# Substitutions in a minibinder against a Pseudomonadota toxin

The binder covers a mostly helical surface of a toxin from Pseudomonadota, where hydrophobic side chains lie among charged and polar ones. None of these binders has been made or tested, and all structures and binding effects are computed.

Target sequence, possibly one domain of the toxin: MSYSLSKKAEEDIIAIYLEGASQFGTRQADHYHQKLEEAFRFLADNPEAARQRTELNPPVRVHPFKSHIILYTANEKGEVFIVRIRHGHEDWIK

Starting binder, 65 residues: QNLSSPPQRYIERLAERYAAGDRSALSIFQRMGERLAENKDEDMPVLMRALERNGMLDYLKRHFQ

The two are predicted to dock like this:
Amino acid sequence: MSYSLSKKAEEDIIAIYLEGASQFGTRQADHYHQKLEEAFRFLADNPEAARQRTELNPPVRVHPFKSHIILYTANEKGEVFIVRIRHGHEDWIK
Amino acid sequence: QNLSSPPQRYIERLAERYAAGDRSALSIFQRMGERLAENKDEDMPVLMRALERNGMLDYLKRHFQ
Repeated sequence: MSYSLSKKAEEDIIAIYLEGASQFGTRQADHYHQKLEEAFRFLADNPEAARQRTELNPPVRVHPFKSHIILYTANEKGEVFIVRIRHGHEDWIK
Repeated sequence: QNLSSPPQRYIERLAERYAAGDRSALSIFQRMGERLAENKDEDMPVLMRALERNGMLDYLKRHFQ
């Protein structure tokens, strides 16, 4: 199965990398980024891994990833669209 | 398997959007410029080289010093 990223999700990826490099150095930021990409591939292979959160507008699926959450949708064909990657406690409730 | 590159392809796409007039991500460019000005992390050469290859380094130095 395949995945794609929104423009905002691509910006989130850059912001996460820059913050990680600042706090923990470039080596750790590279590792975190690699694991994040692995999580995208996992969701592409398992589109319904997280339940759809119909209480959110628009409805999305929420997959925890370390200190962040991945917000995504999956269509009827199982195609995954990564909407955002937000910090775990501040963003996804909204 | 592991491309190990920092998110260079996302930075390249962001630079292309900016060159095409998309200003919606200026805060990200500001953060990149601030890190270049800090010059505290010797591991940042990878980021600087990627920005240079995409023509962004001169822009960031001029606009986000």

At the start, binder helix 1 lays Y10 across target L5, E10, I13, I14 and H33, while its arginines pair with target glutamates. Helix 2 meets target E11, I14 and A15, and helix 3 touches target T26. Residues belong to the binder unless marked as the target's. Each variant is built from and compared with the reference, the best design so far.

## I28F and E42R

Here I28F with E42R raises predicted binding. In helix 2, F28 lies against target E11, I14 and A15 as isoleucine does, and its larger ring may cover them better. Position 42 in helix 3 has no stable contact before or after. The binder also shifts, and S24 gains a hydrogen bond to target E11. Both substitutions enter the reference.

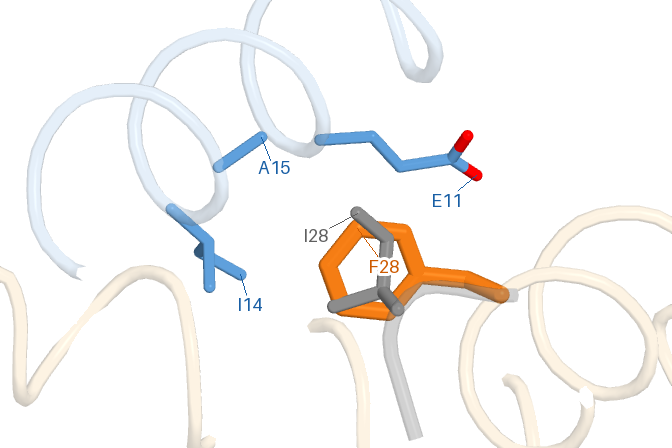
I28F beside target E11, I14 and A15, with the old side chain gray, the new one orange and target residues blue. Each close-up shows one of several predicted models, with close polar atoms joined by dashes; the text goes by what most predictions agree on, which may be fewer bonds.

## D22V and L47F

Per the model, D22V with L47F probably lowers affinity sharply. In the reference, loop residue D22 forms a salt bridge with target K7, and L47 in helix 3 rests on target L18. Valine cannot supply that charge, and phenylalanine may be too bulky, but the variant cannot be placed reliably enough to tell. Neither is kept.

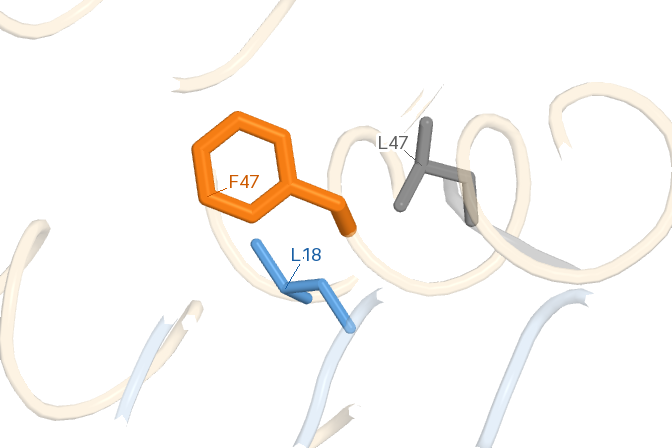
L47F near target L18, with the variant overlaid on the reference pose.

## P7T and R31A

With P7T and R31A introduced, predicted affinity falls, and the reference stands. P7 in helix 1 sits against target Y17, whereas R31 in helix 2 only grazes target E11. A polar threonine may suit the aromatic ring less well, although the variant's position on the target is uncertain.

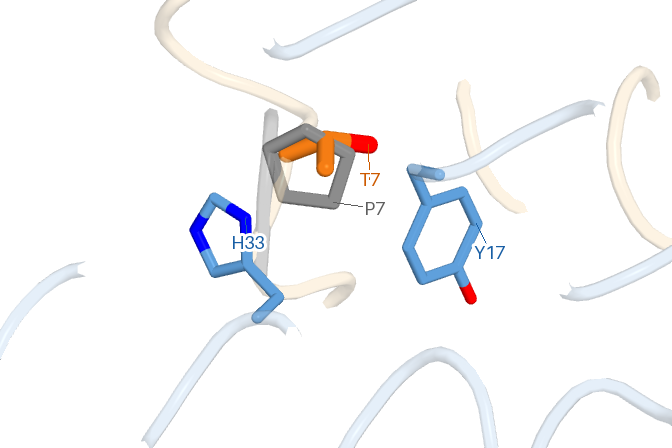
P7T with target Y17 and H33.

## P6Q and D22H

For P6Q with D22H, the computed verdict is strongly unfavorable, and both are dropped. They replace a helix 1 proline that touches target Y17 and the aspartate paired with target K7. No dependable binding arrangement emerges. This second setback involving D22 suggests that its charge matters, though neither variant changes it alone.

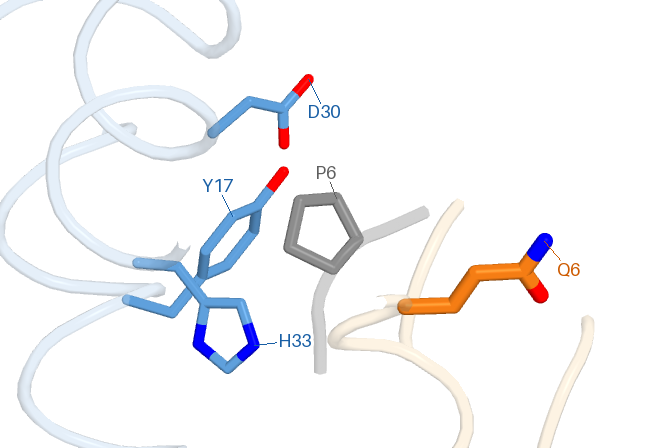
P6Q with target Y17, D30 and H33.

## P7M and R62K

The P7M and R62K variant's predicted engagement with the target likely intensifies. Where proline reaches only target Y17, the longer, flexible methionine also reaches target I13, I14 and H33. Position 62 in helix 4 has no lasting contact either way, so broader hydrophobic packing by M7 is the plausible explanation. Elsewhere, N54 gains a hydrogen bond to target Y17. Both substitutions carry forward.

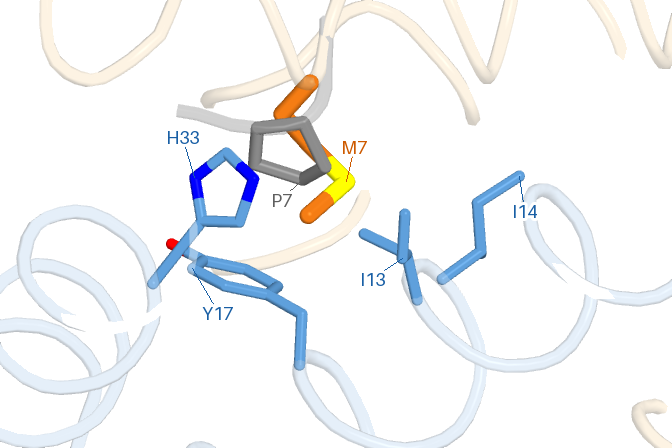
P7M among target I13, I14, Y17 and H33.

## F29L and R53K

Here F29L with R53K improves modelled binding, and the variant becomes the reference. Their own contacts do not explain this: position 29 in helix 2 has no steady partner on the target, and K53 in helix 3 gives up the arginine's salt bridge to target D30. The gain may come from a shift of the binder, which brings L3, L36 and N39 onto target Y17, L18 and S22, respectively.

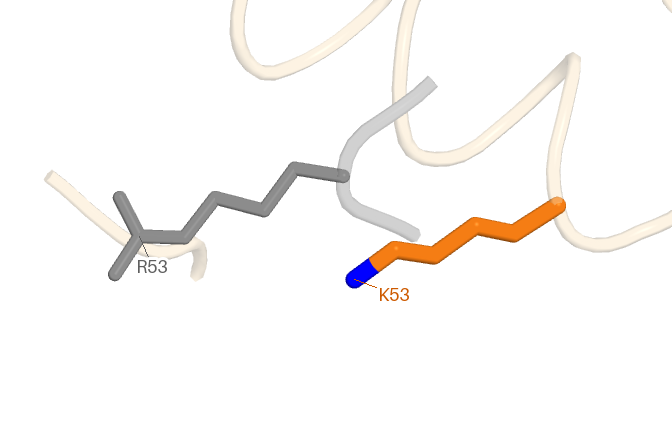
R53K, with the old binder overlaid on the new pose and no target residue near enough to draw.

## R17E and R42H

According to the model, R17E with R42H probably weakens affinity greatly. R17 in helix 1 lies near the like charge of target K7 but forms a salt bridge with target E11, which glutamate would be expected to repel. R42 by now hydrogen bonds to the backbone of target S22 and Q23, perhaps beyond a histidine's reach. The variant has no trustworthy placement, and the reference is unchanged.

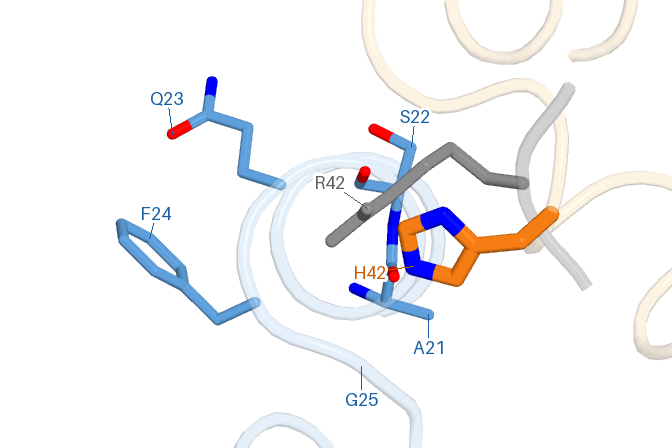
R42H near target S22, Q23 and their neighbors, with the variant overlaid on the reference pose.

## Y10K and R13N

With Y10K and R13N in helix 1, computed affinity drops steeply. Y10 packs among target L5, E10, I13 and I14 and hydrogen bonds to target E37, while R13 pairs with target E10. Lysine lacks the broad ring and asparagine lacks the charge, so either loss could matter. The new contacts cannot be assigned with confidence, and the pair is discarded.

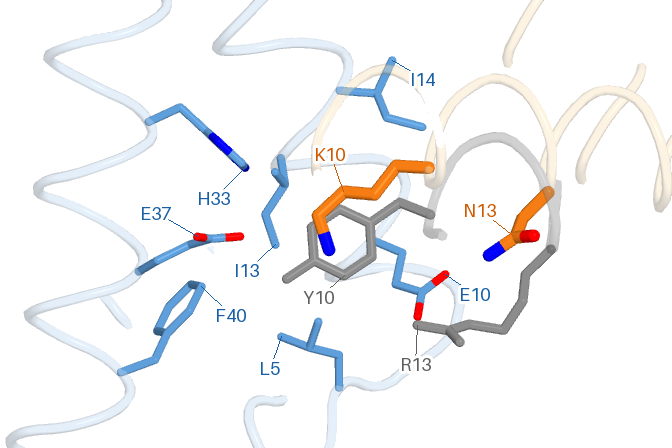
Y10K and R13N with target L5, E10, I13, I14, H33, E37 and F40.

## P6S and D43L

Looking at P6S with D43L, the predicted verdict is favorable. S6 keeps the proline's current contact with target E37 and adds a hydrogen bond to target H33. In helix 3, D43 only brushes target T26, whereas L43 settles against target Y17 and L18, natural partners for a hydrophobic side chain. Either change could contribute, and both join the reference.

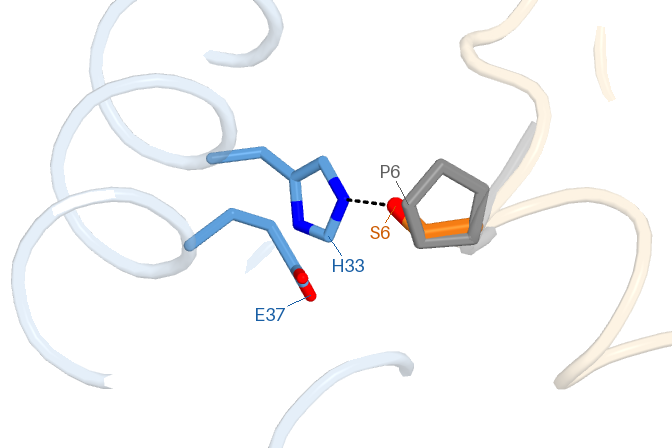
P6S with target H33 and E37.

## I11V and L43D

The I11V and L43D variant's modelled engagement likely fades. Position 11 in helix 1 skims target I14 with either side chain. Restoring aspartate at 43 trades the packing against target Y17 and L18 for glancing contact with target A21 and T26. This supports a role for leucine without isolating it, and the reference retains I11 and L43.

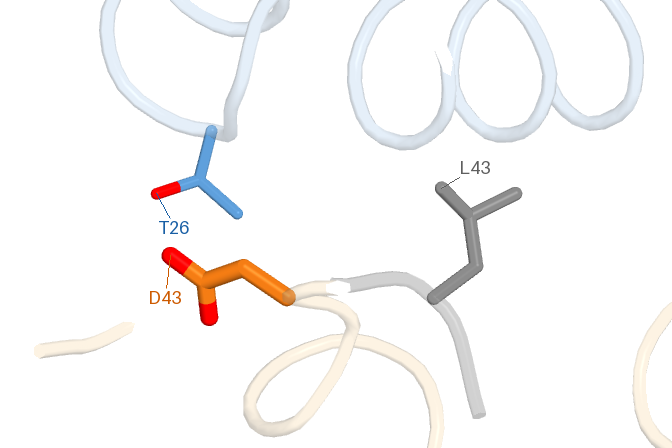
L43D near target T26, with the old binder overlaid on the new pose.

## R13H and R35H

Here R13H with R35H keeps predicted binding about steady. H13 replaces the salt bridge to target E10 with a hydrogen bond and packing. In helix 2, H35 loses the salt bridge to target E19, but touches target L18 and E19 and hydrogen bonds to target S22. These polar contacts may offset the lost charge pairs. The reference keeps both arginines.

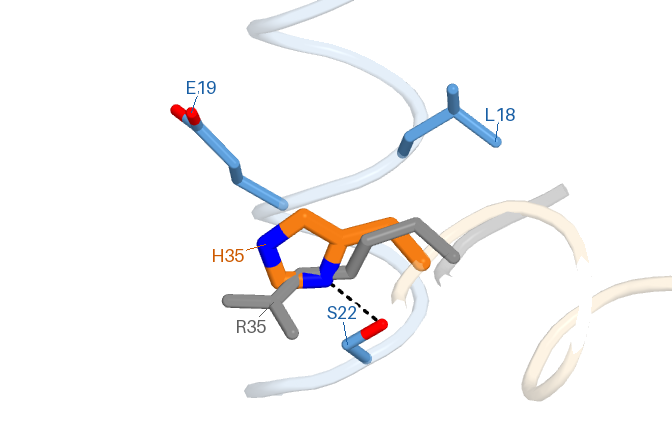
R35H with target L18, E19 and S22.

## F28I and R42A

Per the model, F28I with R42A probably costs a great deal of affinity. I28 still meets target E11 and I14 but not target A15. R42, which now rests on target T26 and pairs with target D30, becomes an alanine that scarcely reaches the former. The links from D22 to target K7 and from S24 to target E11 also disappear, so the damage may be spread across the interface. Neither substitution is adopted.

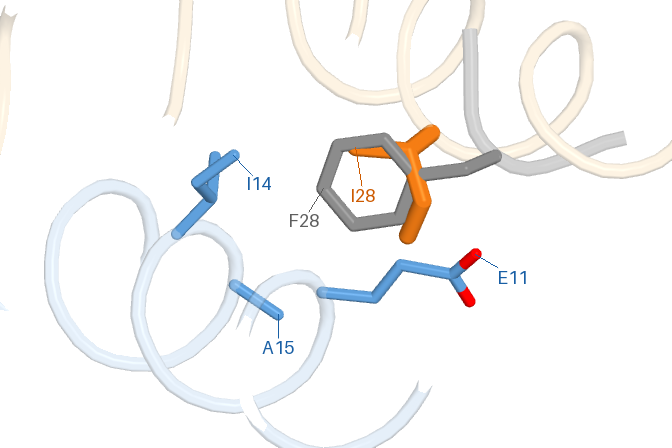
F28I with target E11, I14 and A15.

## S24A and F28I

With S24A and F28I introduced in helix 2, expected affinity falls. Alanine has no hydroxyl, and the hydrogen bond to target E11 is lost. Once more, I28 and M32 both miss target A15, and D22 parts from target K7. The repetition suggests that the F28 ring helps seat this region, and the reference stays as it is.

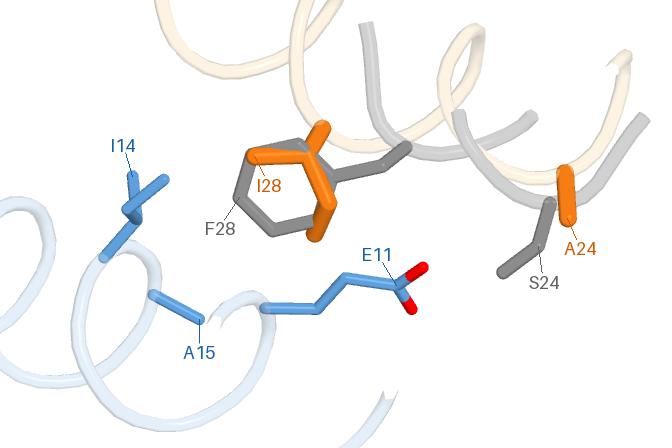
F28I and S24A with target E11, I14 and A15.

## Q1R and L3N

For Q1R with L3N, the modelled verdict is strongly unfavorable, and both are set aside. In the N-terminal loop, Q1 grazes target D30 and L3 lies on target Y17, but neither replacement holds a contact. The binder shifts, losing the hydrogen bonds from S4 to target H33 and from S24 to target E11. A hydrophobic residue at 3 may help pin the loop down.

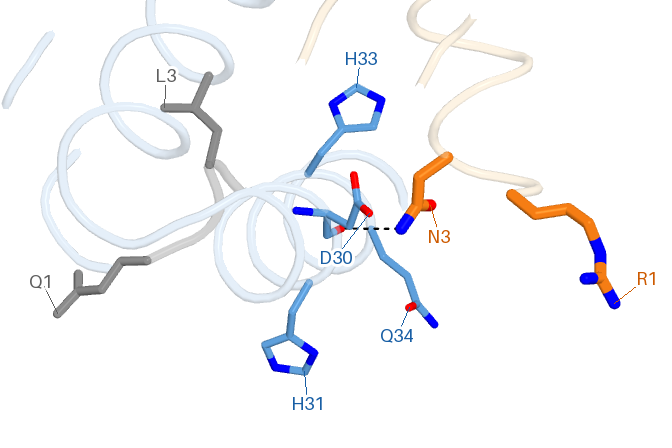
L3N and Q1R near target D30, H31, H33 and Q34, with the old binder overlaid on the new pose.

## S4D and R13Q

The S4D and R13Q variant's predicted engagement likely fades severely. The substitutions replace the loop serine bonded to target H33 and the arginine paired with target E10. Both make the binder more negative against an acid-rich surface, a possible cause, though no reliable bound structure is available to check. Neither carries forward.

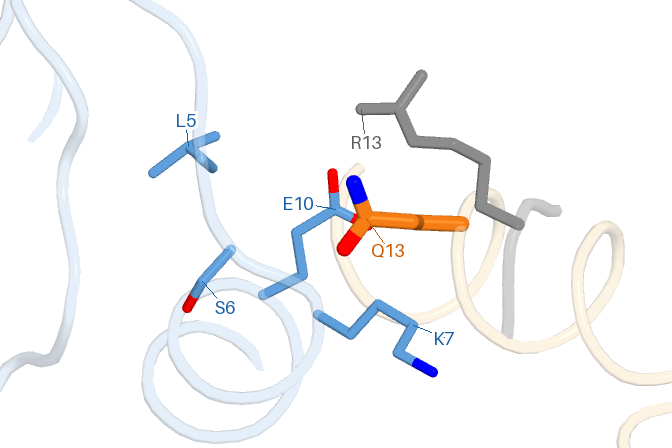
R13Q near target L5, S6, K7 and E10, with the variant overlaid on the reference pose.

## R13M and M32E

Here R13M with M32E greatly lowers computed binding, leaving the reference in place. M13 touches target E10 but offers neither arginine's salt bridge nor histidine's hydrogen bond. In helix 2, M32 covers target A15 and L18, while E32 retains only the latter. Placing a charge against that nonpolar patch is probably costly, though the two effects cannot be separated.

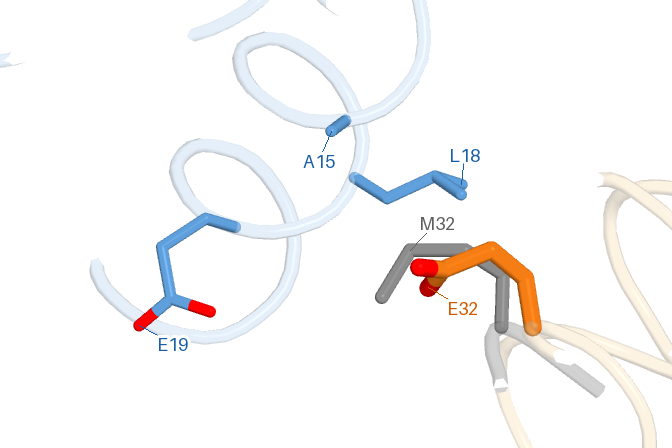
M32E with target A15, L18 and E19.

## The final design and what the target favors

The best design overall is the reference established by P6S and D43L, which also carries P7M, I28F, F29L, E42R, R53K and R62K. It is predicted to bind far better than the starting binder, and its interface is modelled with confidence.

Final sequence: QNLSSSMQRYIERLAERYAAGDRSALSFLQRMGERLAENKDRLMPVLMRALEKNGMLDYLKKHFQ

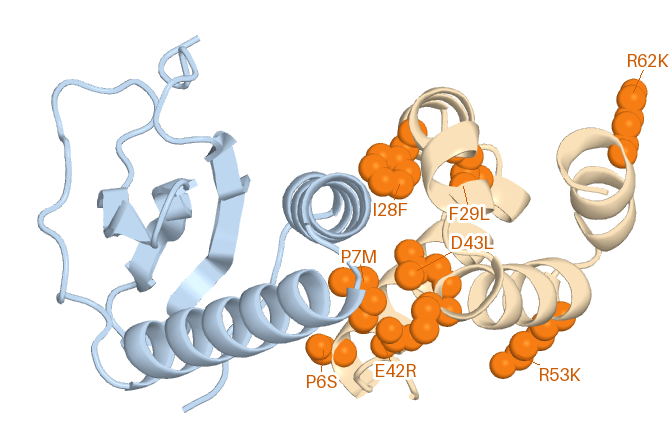
The final complex, with the target pale blue, the binder pale orange and side chains that differ from the start as orange spheres.

The predictions favor broad hydrophobic coverage of target I13, I14, A15, Y17 and L18. Aromatic Y10 and F28 provide it together with L3, M7, L14, M32, L36 and L43. Because substitutions come in pairs, the preference at any single position remains an inference.

Around this core, the predictions favor complementary charges: arginines at 13, 17, 35 and 42 face target E10, E11, E19 and D30, respectively, and D22 faces target K7. Histidines at 13 and 35 appear tolerated together, perhaps because they preserve polar contacts. Small hydrogen-bonding serines suit positions 4 and 6 beside target H33 and position 24 beside target E11, while Y10 bonds to target E37.

The same predictions argue against polar or charged replacements at 3, 7, 10, 32 and 43, against shrinking F28 to isoleucine, against removing the charge of D22, and against making the binder more negative where it faces the target's acidic residues.